# Editing a nanobody against an Hpt domain protein

The target is an Hpt domain-containing protein from Hahella, possibly a single domain of it: MTTETHLDDAILSDLKEMMEGEFEFLVTTFIDDSKQRLEDIQSYLETDNPAEFGRACHSLKGSATNLGLPNLSDLCRQGEEMGYGGQLNQAVELVDQIKTEFDQVSVLLKDYI

The starting binder is a nanobody (VHH) of 124 residues: QVQLQESGGGLVQAGGSLRLSCAASGRPDRLKTYGWFRQAPGKEREFVATVDWQYDETVYADFVKGRFTLSRDNAKNMVYLQMNSLKPEDTAVYYCGAVVLATTFTRSSSYHYWGQGTQVTVSS

Computed backbone of the complex, before any changes:
Amino acid sequence: MTTETHLDDAILSDLKEMMEGEFEFLVTTFIDDSKQRLEDIQSYLETDNPAEFGRACHSLKGSATNLGLPNLSDLCRQGEEMGYGGQLNQAVELVDQIKTEFDQVSVLLKDYI
Amino acid sequence: QVQLQESGGGLVQAGGSLRLSCAASGRPDRLKTYGWFRQAPGKEREFVATVDWQYDETVYADFVKGRFTLSRDNAKNMVYLQMNSLKPEDTAVYYCGAVVLATTFTRSSSYHYWGQGTQVTVSS
């Protein structure tokens, strides 16, 4: 398991120092919001809505980038491209990868606190 | 130390306009999303508008559609809320909130930094 691929320690350390006692709150906010985004992503996949699928992936990509989650961010970038490209025929596997990566970073982030 | 300071509130007659400002200092480079909320006496803090600075995405509460506009000045780390066609029911303390994640959050519980608020009073 490569923690550096999942978490960017430089970004997380800077945020932890900047936010002091509010860092745990930031992690909680990210996790809760991301769960909702993942539900949206799954729903847009199931209803074949590429534009909204792309937007939802874009939103999760932004949060993941800002929190220093490079692998999750890259997977979401792929989803964004797929959705804006108008074709979701290969998105099932990608969404599974996004969910798996989110579950892993959620565990790692809670331990990073 | 991130700090947010609202300004631009005041007393205005119904139908009038005000422009609220939110100045960010400390580490504004980390602030990715700003939100405006308002709170009338005895009520919960209510979502007004939000902007994601990284992707320039905005969301407005239904009650302000067409009357309020968000804008920004990146050089000054300022976010503005232009409020037109003001109504007495817009009377409240308006709060600027900010967060380090680039997502348009509409819940006040998602915002980590807050200003002290600026009073807007709209007389009939």
């Amino acid at each position: 398991m490569t923690t550096e691929t999942h978490l960017d320690d430089a970004i997380l350390s800077d945020l932890k120092e900047m936010m002091e006692g509010e860092f745990e709150f930031l992690v909680t906010t990210f996790i809760d919001d991301s769960k909702q985004r993942l539900e949206d992503i799954q729903s847009y996949l199931e209803t074949d809505n590429p534009a909204e699928f792309g937007r939802a992936c874009h939103s999760l990509k932004g949060s993941a980038t800002n929190l220093g989650l490079p692998n999750l961010s890259d997977l979401c970038r792929q989803g964004e491209e797929m959705g804006y490209g108008g074709q979701l025929n290969q998105a099932v596997e990608l969404v599974d990868q996004i969910k798996t990566e989110f579950d892993q970073v959620s565990v790692l982030l809670k331990d990073y606190i | 130390q991130v700090q947010l300071q609202e300004s631009g509130g005041g007393l205005v007659q119904a139908g009038g306009s005000l422009r609220l400002s939110c100045a960010a200092s400390g580490r504004p480079d980390r602030l990715k999303t700003y939100g405006w909320f308002r709170q009338a006496p005895g009520k919960e803090r209510e979502f007004v508008a939000t902007v994601d600075w990284q992707y320039d995405e905005t969301v407005y509460a239904d009650f302000v559609k067409g009357r309020f506009t968000l804008s920004r000045d990146n050089a000054k780390n300022m976010v503005y809320l232009q409020m037109n066609s003001l109504k007495p029911e817009d009377t409240a303390v308006y709060y600027c909130g900010a967060v380090v994640l680039a997502t348009t959050f509409t819940r006040s519980s998602s915002y980590h930094y807050w200003g002290q608020g600026t009073q807007v009073t709209v007389s009939s």

Numbering runs sequentially along each chain and follows no antibody scheme. All structures and binding effects described here come from computed models of the complex, not from measurements.

## The site

The site lies on the target's helices. It includes hydrophobic residues (L15, M18, M19, F25, L26, F30, L67), small or polar ones (T29, S59, G62, S63, N66), acids (D14, E22, D33) and a basic group (R37, R55, H58, K61).

In the starting binder, CDR3 spans the hydrophobic and polar surfaces. CDR1 reaches target D14, M18 and N66, while CDR2 meets the target helix running from H58 to N66. Each trial edits the incumbent, the best design so far, and is compared with it.

## Trial 1: L101F

L101F in CDR3 is predicted to weaken binding. The leucine rests against target L26 and F30, whereas the phenylalanine variant cannot be placed reliably on the target. A rigid ring may fit this hydrophobic spot less well. The starting design remains the incumbent.

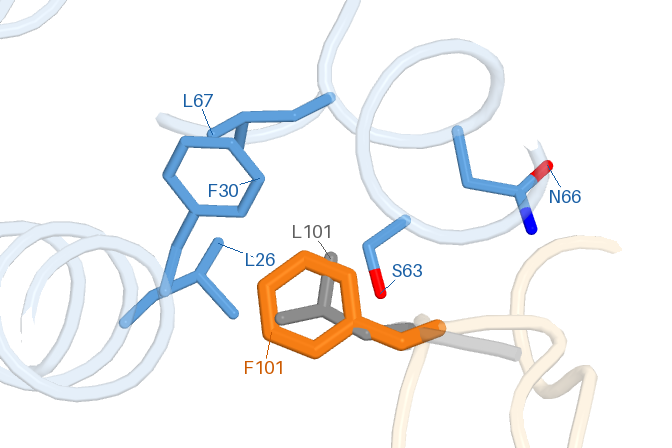
L101F is shown with the old side chain in gray, the new one in orange, and target L26, F30, S63, N66 and L67 in blue. Only one of the repeated predictions is pictured each time, with dashes for its possible hydrogen bonds; only those that persist from model to model count as bonds in the text.

## Trial 2: V100A

V100A in CDR3 leaves predicted binding about the same. Valine touches target L15 and L26, while alanine touches target M19. Binder R27 and R30 lose their salt bridges to target D14, but hydrogen bonds appear from binder R30 to the target M18 backbone and from binder T103 to target R37. These changes may offset each other, and the edit is not kept.

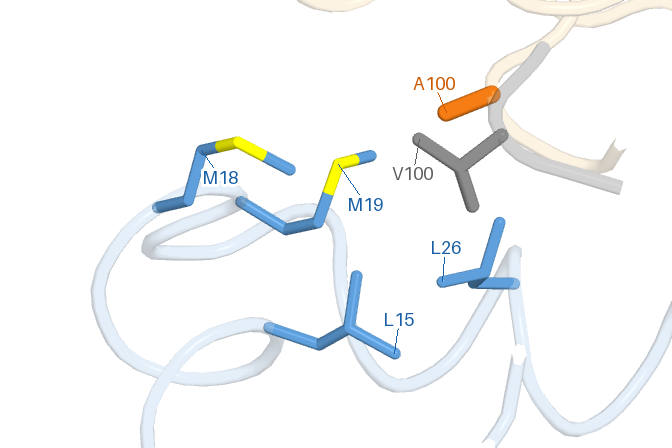
V100A is shown with target L15, M18, M19 and L26.

## Trial 3: R27D

With R27D in CDR1, predicted binding is essentially unchanged. The arginine pairs with target D14 and lies against M18, while the aspartate has no lasting partner. Other contacts shift too, with binder L101 reaching target N66 and L67. Tolerance of a charge reversal suggests that this salt bridge contributes little. The incumbent keeps R27.

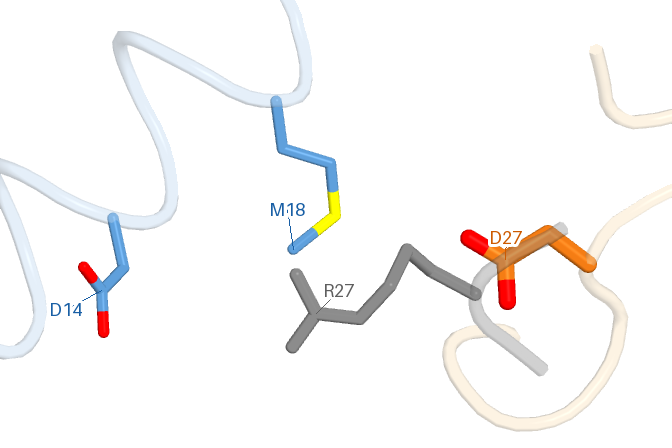
R27D is shown with target D14 and M18.

## Trial 4: A102L

The CDR3 variant A102L is expected to be a weaker binder. Alanine sits against target G62, and its backbone hydrogen-bonds to target N66. With leucine, no dependable binding arrangement emerges. Glycine lets a partner come very close to a helix, so there is probably little room for a larger side chain. The edit is dropped.

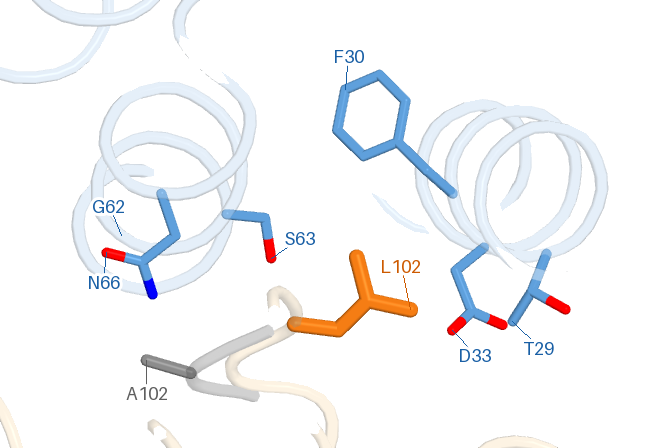
A102L is shown with target residues including F30, G62, S63 and N66.

## Trial 5: Q54R

Q54R in CDR2 is predicted to weaken binding. Glutamine hydrogen-bonds to target N66, a natural pairing of amides. Arginine is longer and charged, and its side chain cannot accept a hydrogen bond. That may spoil the match, though the variant's placement is too uncertain to tell. Binder Q54 stays.

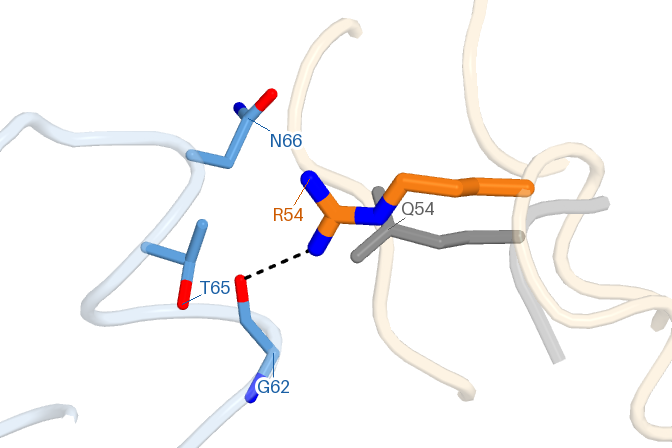
Q54R is shown with target G62, T65 and N66.

## Trial 6: L101I

L101I is expected to give a weaker binder. In place of leucine's packing against target L26 and F30, the model offers no trustworthy complex. Isoleucine has the same volume but branches nearer the backbone, which suggests that shape matters here as well as hydrophobicity. The incumbent stands.

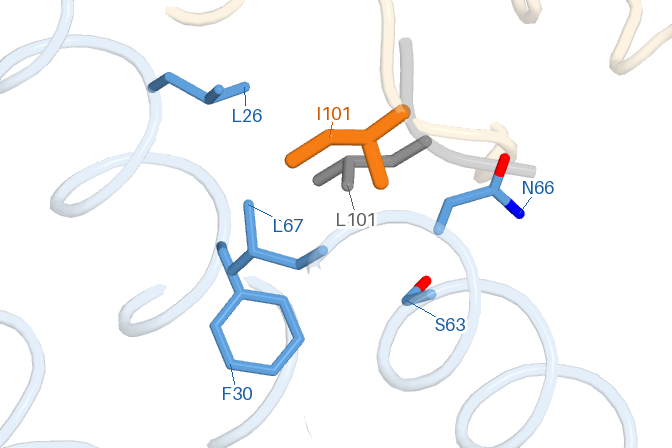
L101I is shown with target L26, F30, S63, N66 and L67.

## Trial 7: T103A+T104D

Together, the CDR3 edits T103A+T104D are predicted to strengthen binding. Binder T103 hydrogen-bonds to target S63 and the S59 backbone, and alanine only grazes them. Binder T104 hardly reaches target R37, but aspartate forms a salt bridge with it and a hydrogen bond to target S59. Binder A102 also gains a hydrogen bond to target S63, backbone to backbone.

An acid suits this basic patch, and a smaller neighbor may let the loop settle, but neither edit can be credited alone. Both enter the new incumbent.

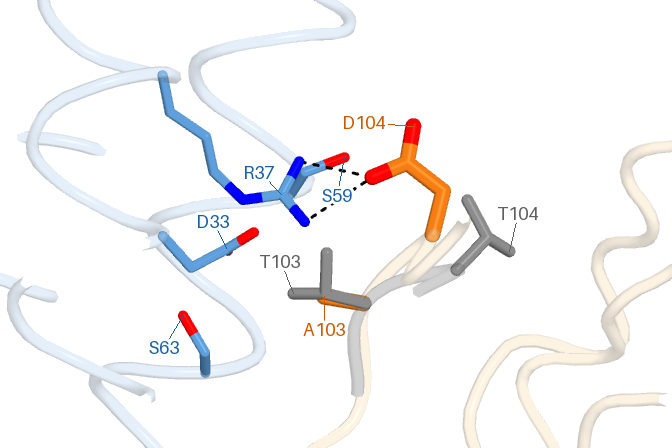
T103A+T104D is shown with target D33, R37, S59 and S63.

## Trial 8: E57D

E57D in CDR2 is expected to make a stronger binder. The shorter acid keeps the hydrogen bond to target H58 and adds packing against target R55. Binder Y55 gains contact with target K61, and binder A103 with target S59, although binder D104 loses its salt bridge to target R37. Aspartate may let the loop sit more snugly against the helix. The edit is carried forward.

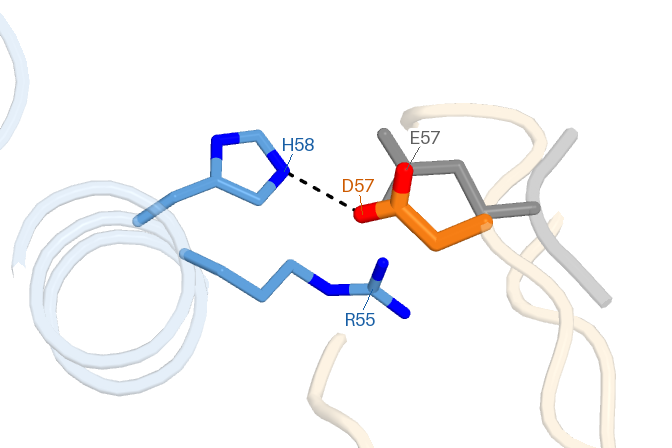
E57D is shown with target R55 and H58.

## Trial 9: D57N+A102V

D57N+A102V is predicted to weaken binding sharply. In the incumbent, D57 meets target R55 and H58, and the A102 backbone bonds to target S63 and N66. The variant has no reliable docked position. Lost charge in CDR2, crowding in CDR3 or both could be responsible, and neither edit is kept.

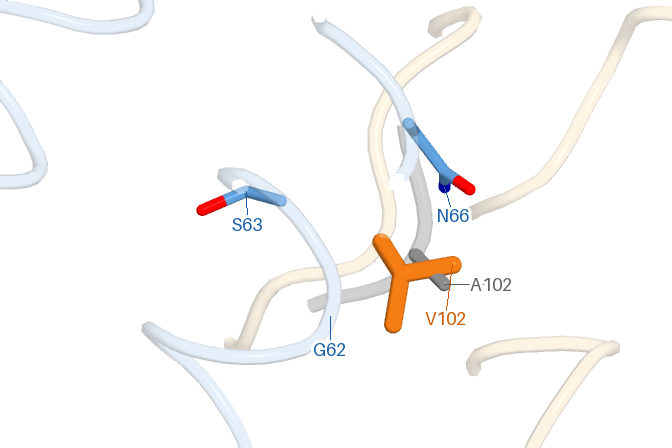
A102V is shown with target G62, S63 and N66.

## Trial 10: Y55M+A103T

A much weaker binder is expected from Y55M+A103T. Binder Y55 in CDR2 lies across target H58, K61 and G62, and binder A103 touches target S59. How the variant would bind is unresolved. Methionine lacks tyrosine's flat face, and the restored threonine may crowd a loop that now carries D104, but these effects cannot be separated. The incumbent is retained.

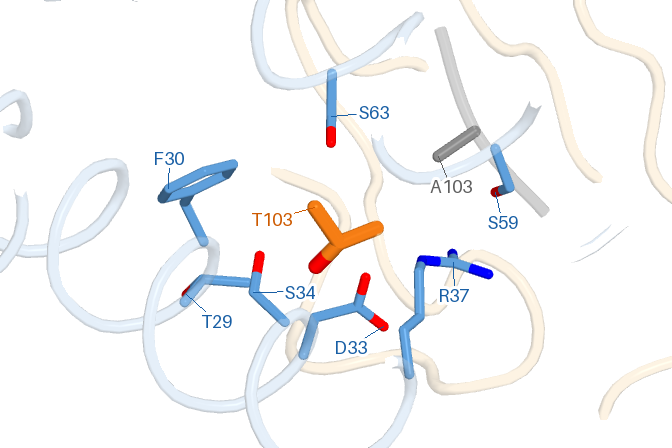
A103T is shown with the variant laid onto the earlier design's pose, near target residues including D33, R37, S59 and S63.

## Trial 11: L101A

L101A is predicted to weaken binding greatly. By now the leucine touches target L26, F30, S63, N66 and L67, and the alanine variant finds no convincing fit. A methyl group probably leaves too much of this pocket empty, so L101 stays in the binder.

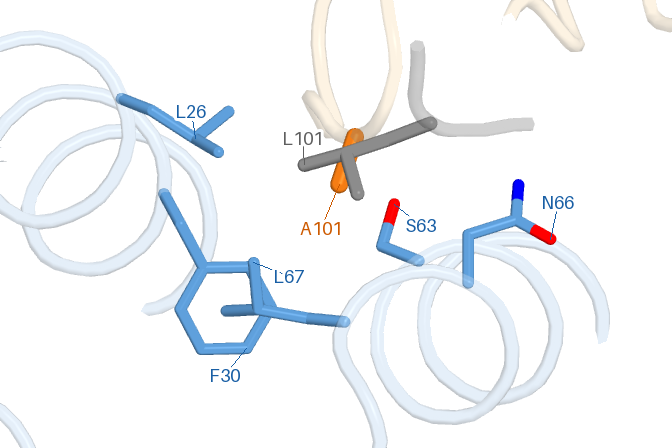
L101A is shown with target L26, F30, S63, N66 and L67.

## Trial 12: D104E+Y113L

The CDR3 variant D104E+Y113L is expected to be a far weaker binder. The incumbent's D104 forms a salt bridge with target R55 and uses its backbone to bond to target R37 and S59. Glutamate keeps only the link to R37. Binder Y113 rests on target M19, while leucine makes no persistent contact. Either a misplaced charge or lost packing could explain the result, and the pair is discarded.

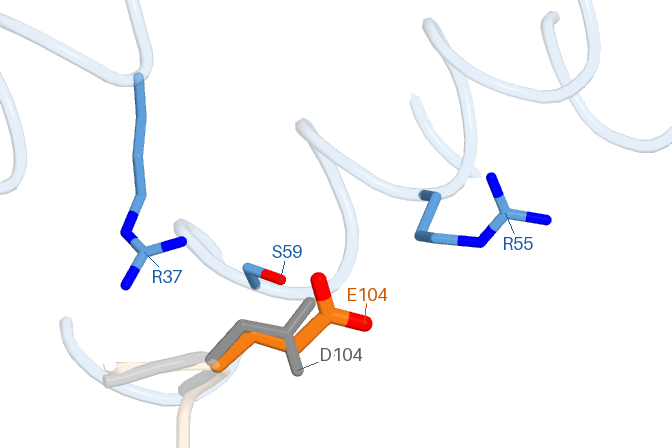
D104E is shown with target R37, R55 and S59.

## Trial 13: V59E+S110K

V59E+S110K is predicted to weaken binding. In CDR2, valine brushes target R55, and glutamate finds no stable partner despite its complementary charge. In CDR3, lysine lies against target T29, which serine scarcely reaches. Binder R27 regains target D14 and M18, but binder D57 loses its hydrogen bond to target H58, and binder Y55 leaves target K61. Disturbance of CDR2 may outweigh the gains. Neither edit is adopted.

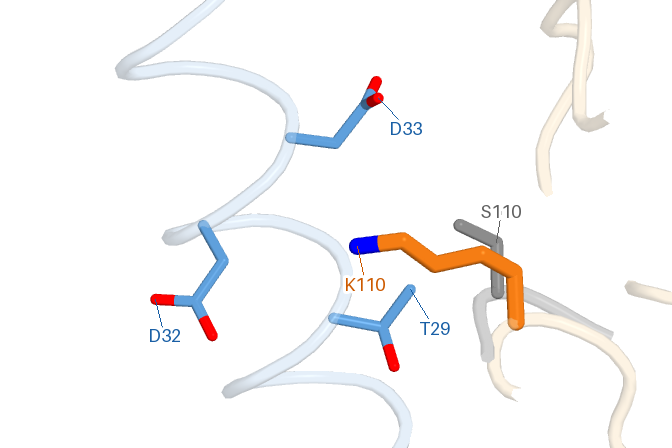
S110K is shown with target T29, D32 and D33.

## Trial 14: L101W+R107N

With L101W+R107N in CDR3, the design is expected to be a much weaker binder. Tryptophan gives up leucine's contacts with target L26 and N66 and reaches target T29 and D33. Asparagine loses the salt bridge from binder R107 to target D33. The nanobody shifts on the target, and its Q54 and V100 lose contacts as CDR1 gains salt bridges. Added bulk and lost charge are both plausible causes. The incumbent holds.

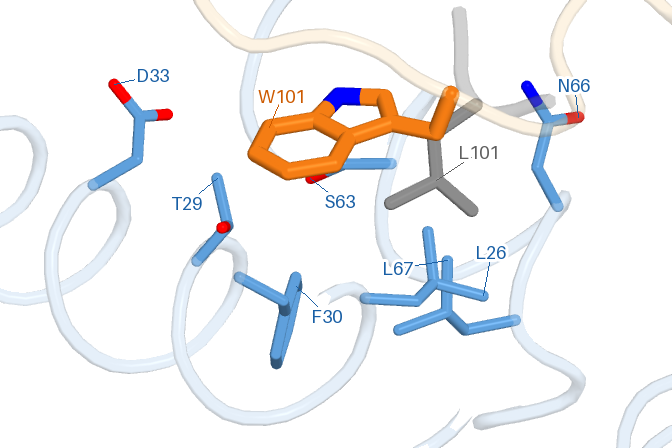
L101W is shown with target residues including L26, T29, F30, D33 and L67.

## Trial 15: H112V

H112V in CDR3 is predicted to strengthen binding. Histidine contacts target M19, F25 and L26, while valine contacts target M19, E22 and F25. A compact nonpolar side chain probably suits the methionine and phenylalanine better than a polar ring does. Binder D104 also recovers its salt bridge to target R37, although some packing elsewhere is lost. This variant becomes the incumbent.

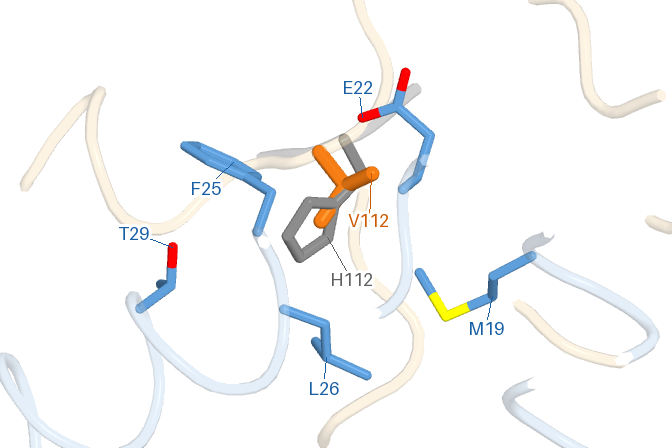
H112V is shown with target M19, E22, F25, L26 and T29.

## Trial 16: D104Y

D104Y is expected to yield a far weaker binder. Aspartate forms salt bridges with target R37 and R55 and a hydrogen bond to target S59. Tyrosine still packs against and hydrogen-bonds with these residues, but it carries no charge. Such contacts apparently cannot replace an acid beside the arginines, and the binder keeps D104.

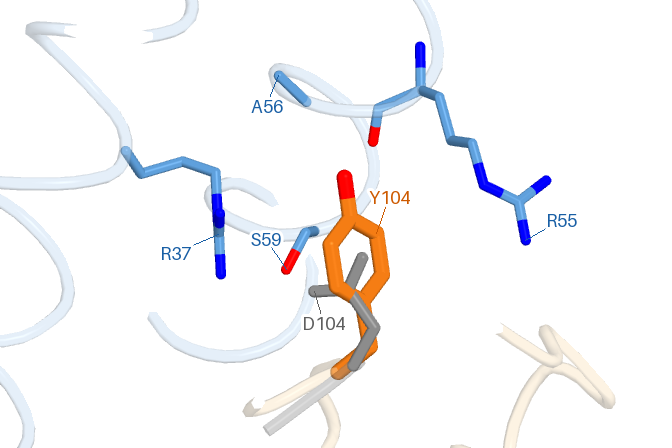
D104Y is shown with target R37, R55, A56 and S59.

## Trial 17: D57N

On its own, D57N is predicted to weaken binding severely. The aspartate's hydrogen bond to target H58 fades to a glancing contact, and binder A103 and D104 lose their packing and hydrogen bond, respectively, with target S59. Asparagine is nearly the same size, so charge is the likely cause. This edit could account for the outcome of trial 9, leaving the effect of A102V unknown. It is not kept.

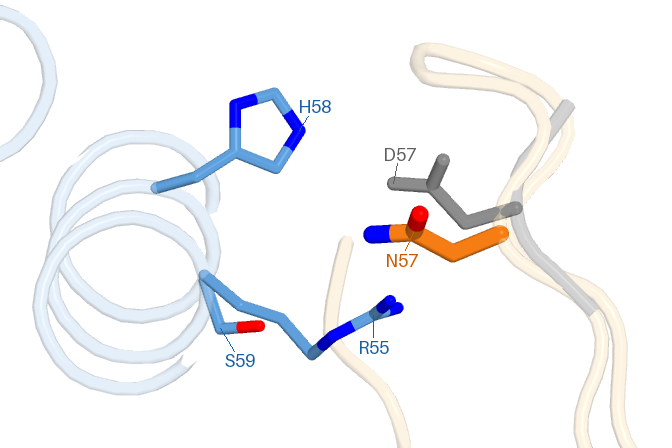
D57N is shown with target R55, H58 and S59.

## The final design: E57D+T103A+T104D+H112V

The best design overall has this sequence: QVQLQESGGGLVQAGGSLRLSCAASGRPDRLKTYGWFRQAPGKEREFVATVDWQYDDTVYADFVKGRFTLSRDNAKNMVYLQMNSLKPEDTAVYYCGAVVLAADFTRSSSYVYWGQGTQVTVSS

It is expected to be a much stronger binder than the starting nanobody, and its interface is modelled with confidence.

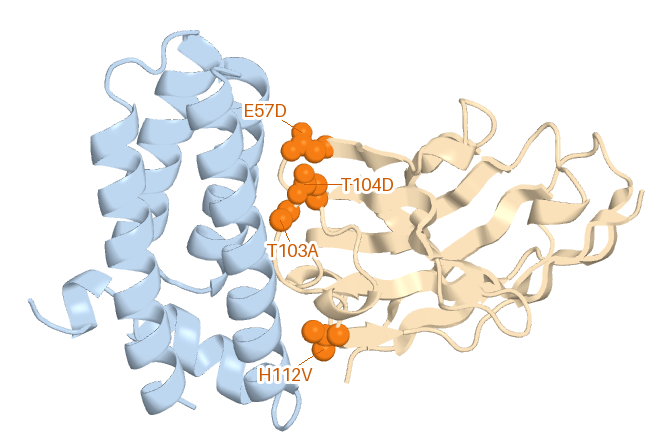
The final complex is shown with the target in pale blue, the binder in pale orange, and the side chains that differ from the start as orange spheres.

## What this target wants from a binder

The predictions favor a CDR3 that fits the hydrophobic surface closely. Binder position 101, against target L26, F30 and L67, prefers leucine to phenylalanine, isoleucine or alanine. At binder position 112, beside target M19 and F25, valine is preferred to histidine. Binder V100 and Y113 extend this packing, though position 100 tolerates alanine in the starting design.

Along the target helix from S59 to N66, the models favor a close approach. Binder A102 bonds through its backbone and fares worse as leucine, while A103 is favored in combination with D104. In CDR2, Q54 supplies an amide for target N66, and Y55 covers target H58 and G62, although its own contribution is not isolated.

At the basic patch, the predictions favor short acids: binder D57 for target H58, and binder D104 for target R37 and R55. Charge seems to matter much more here than at binder R27. The models argue against neutralizing either aspartate, reshaping binder L101, adding bulk at binder A102 or placing arginine at binder position 54.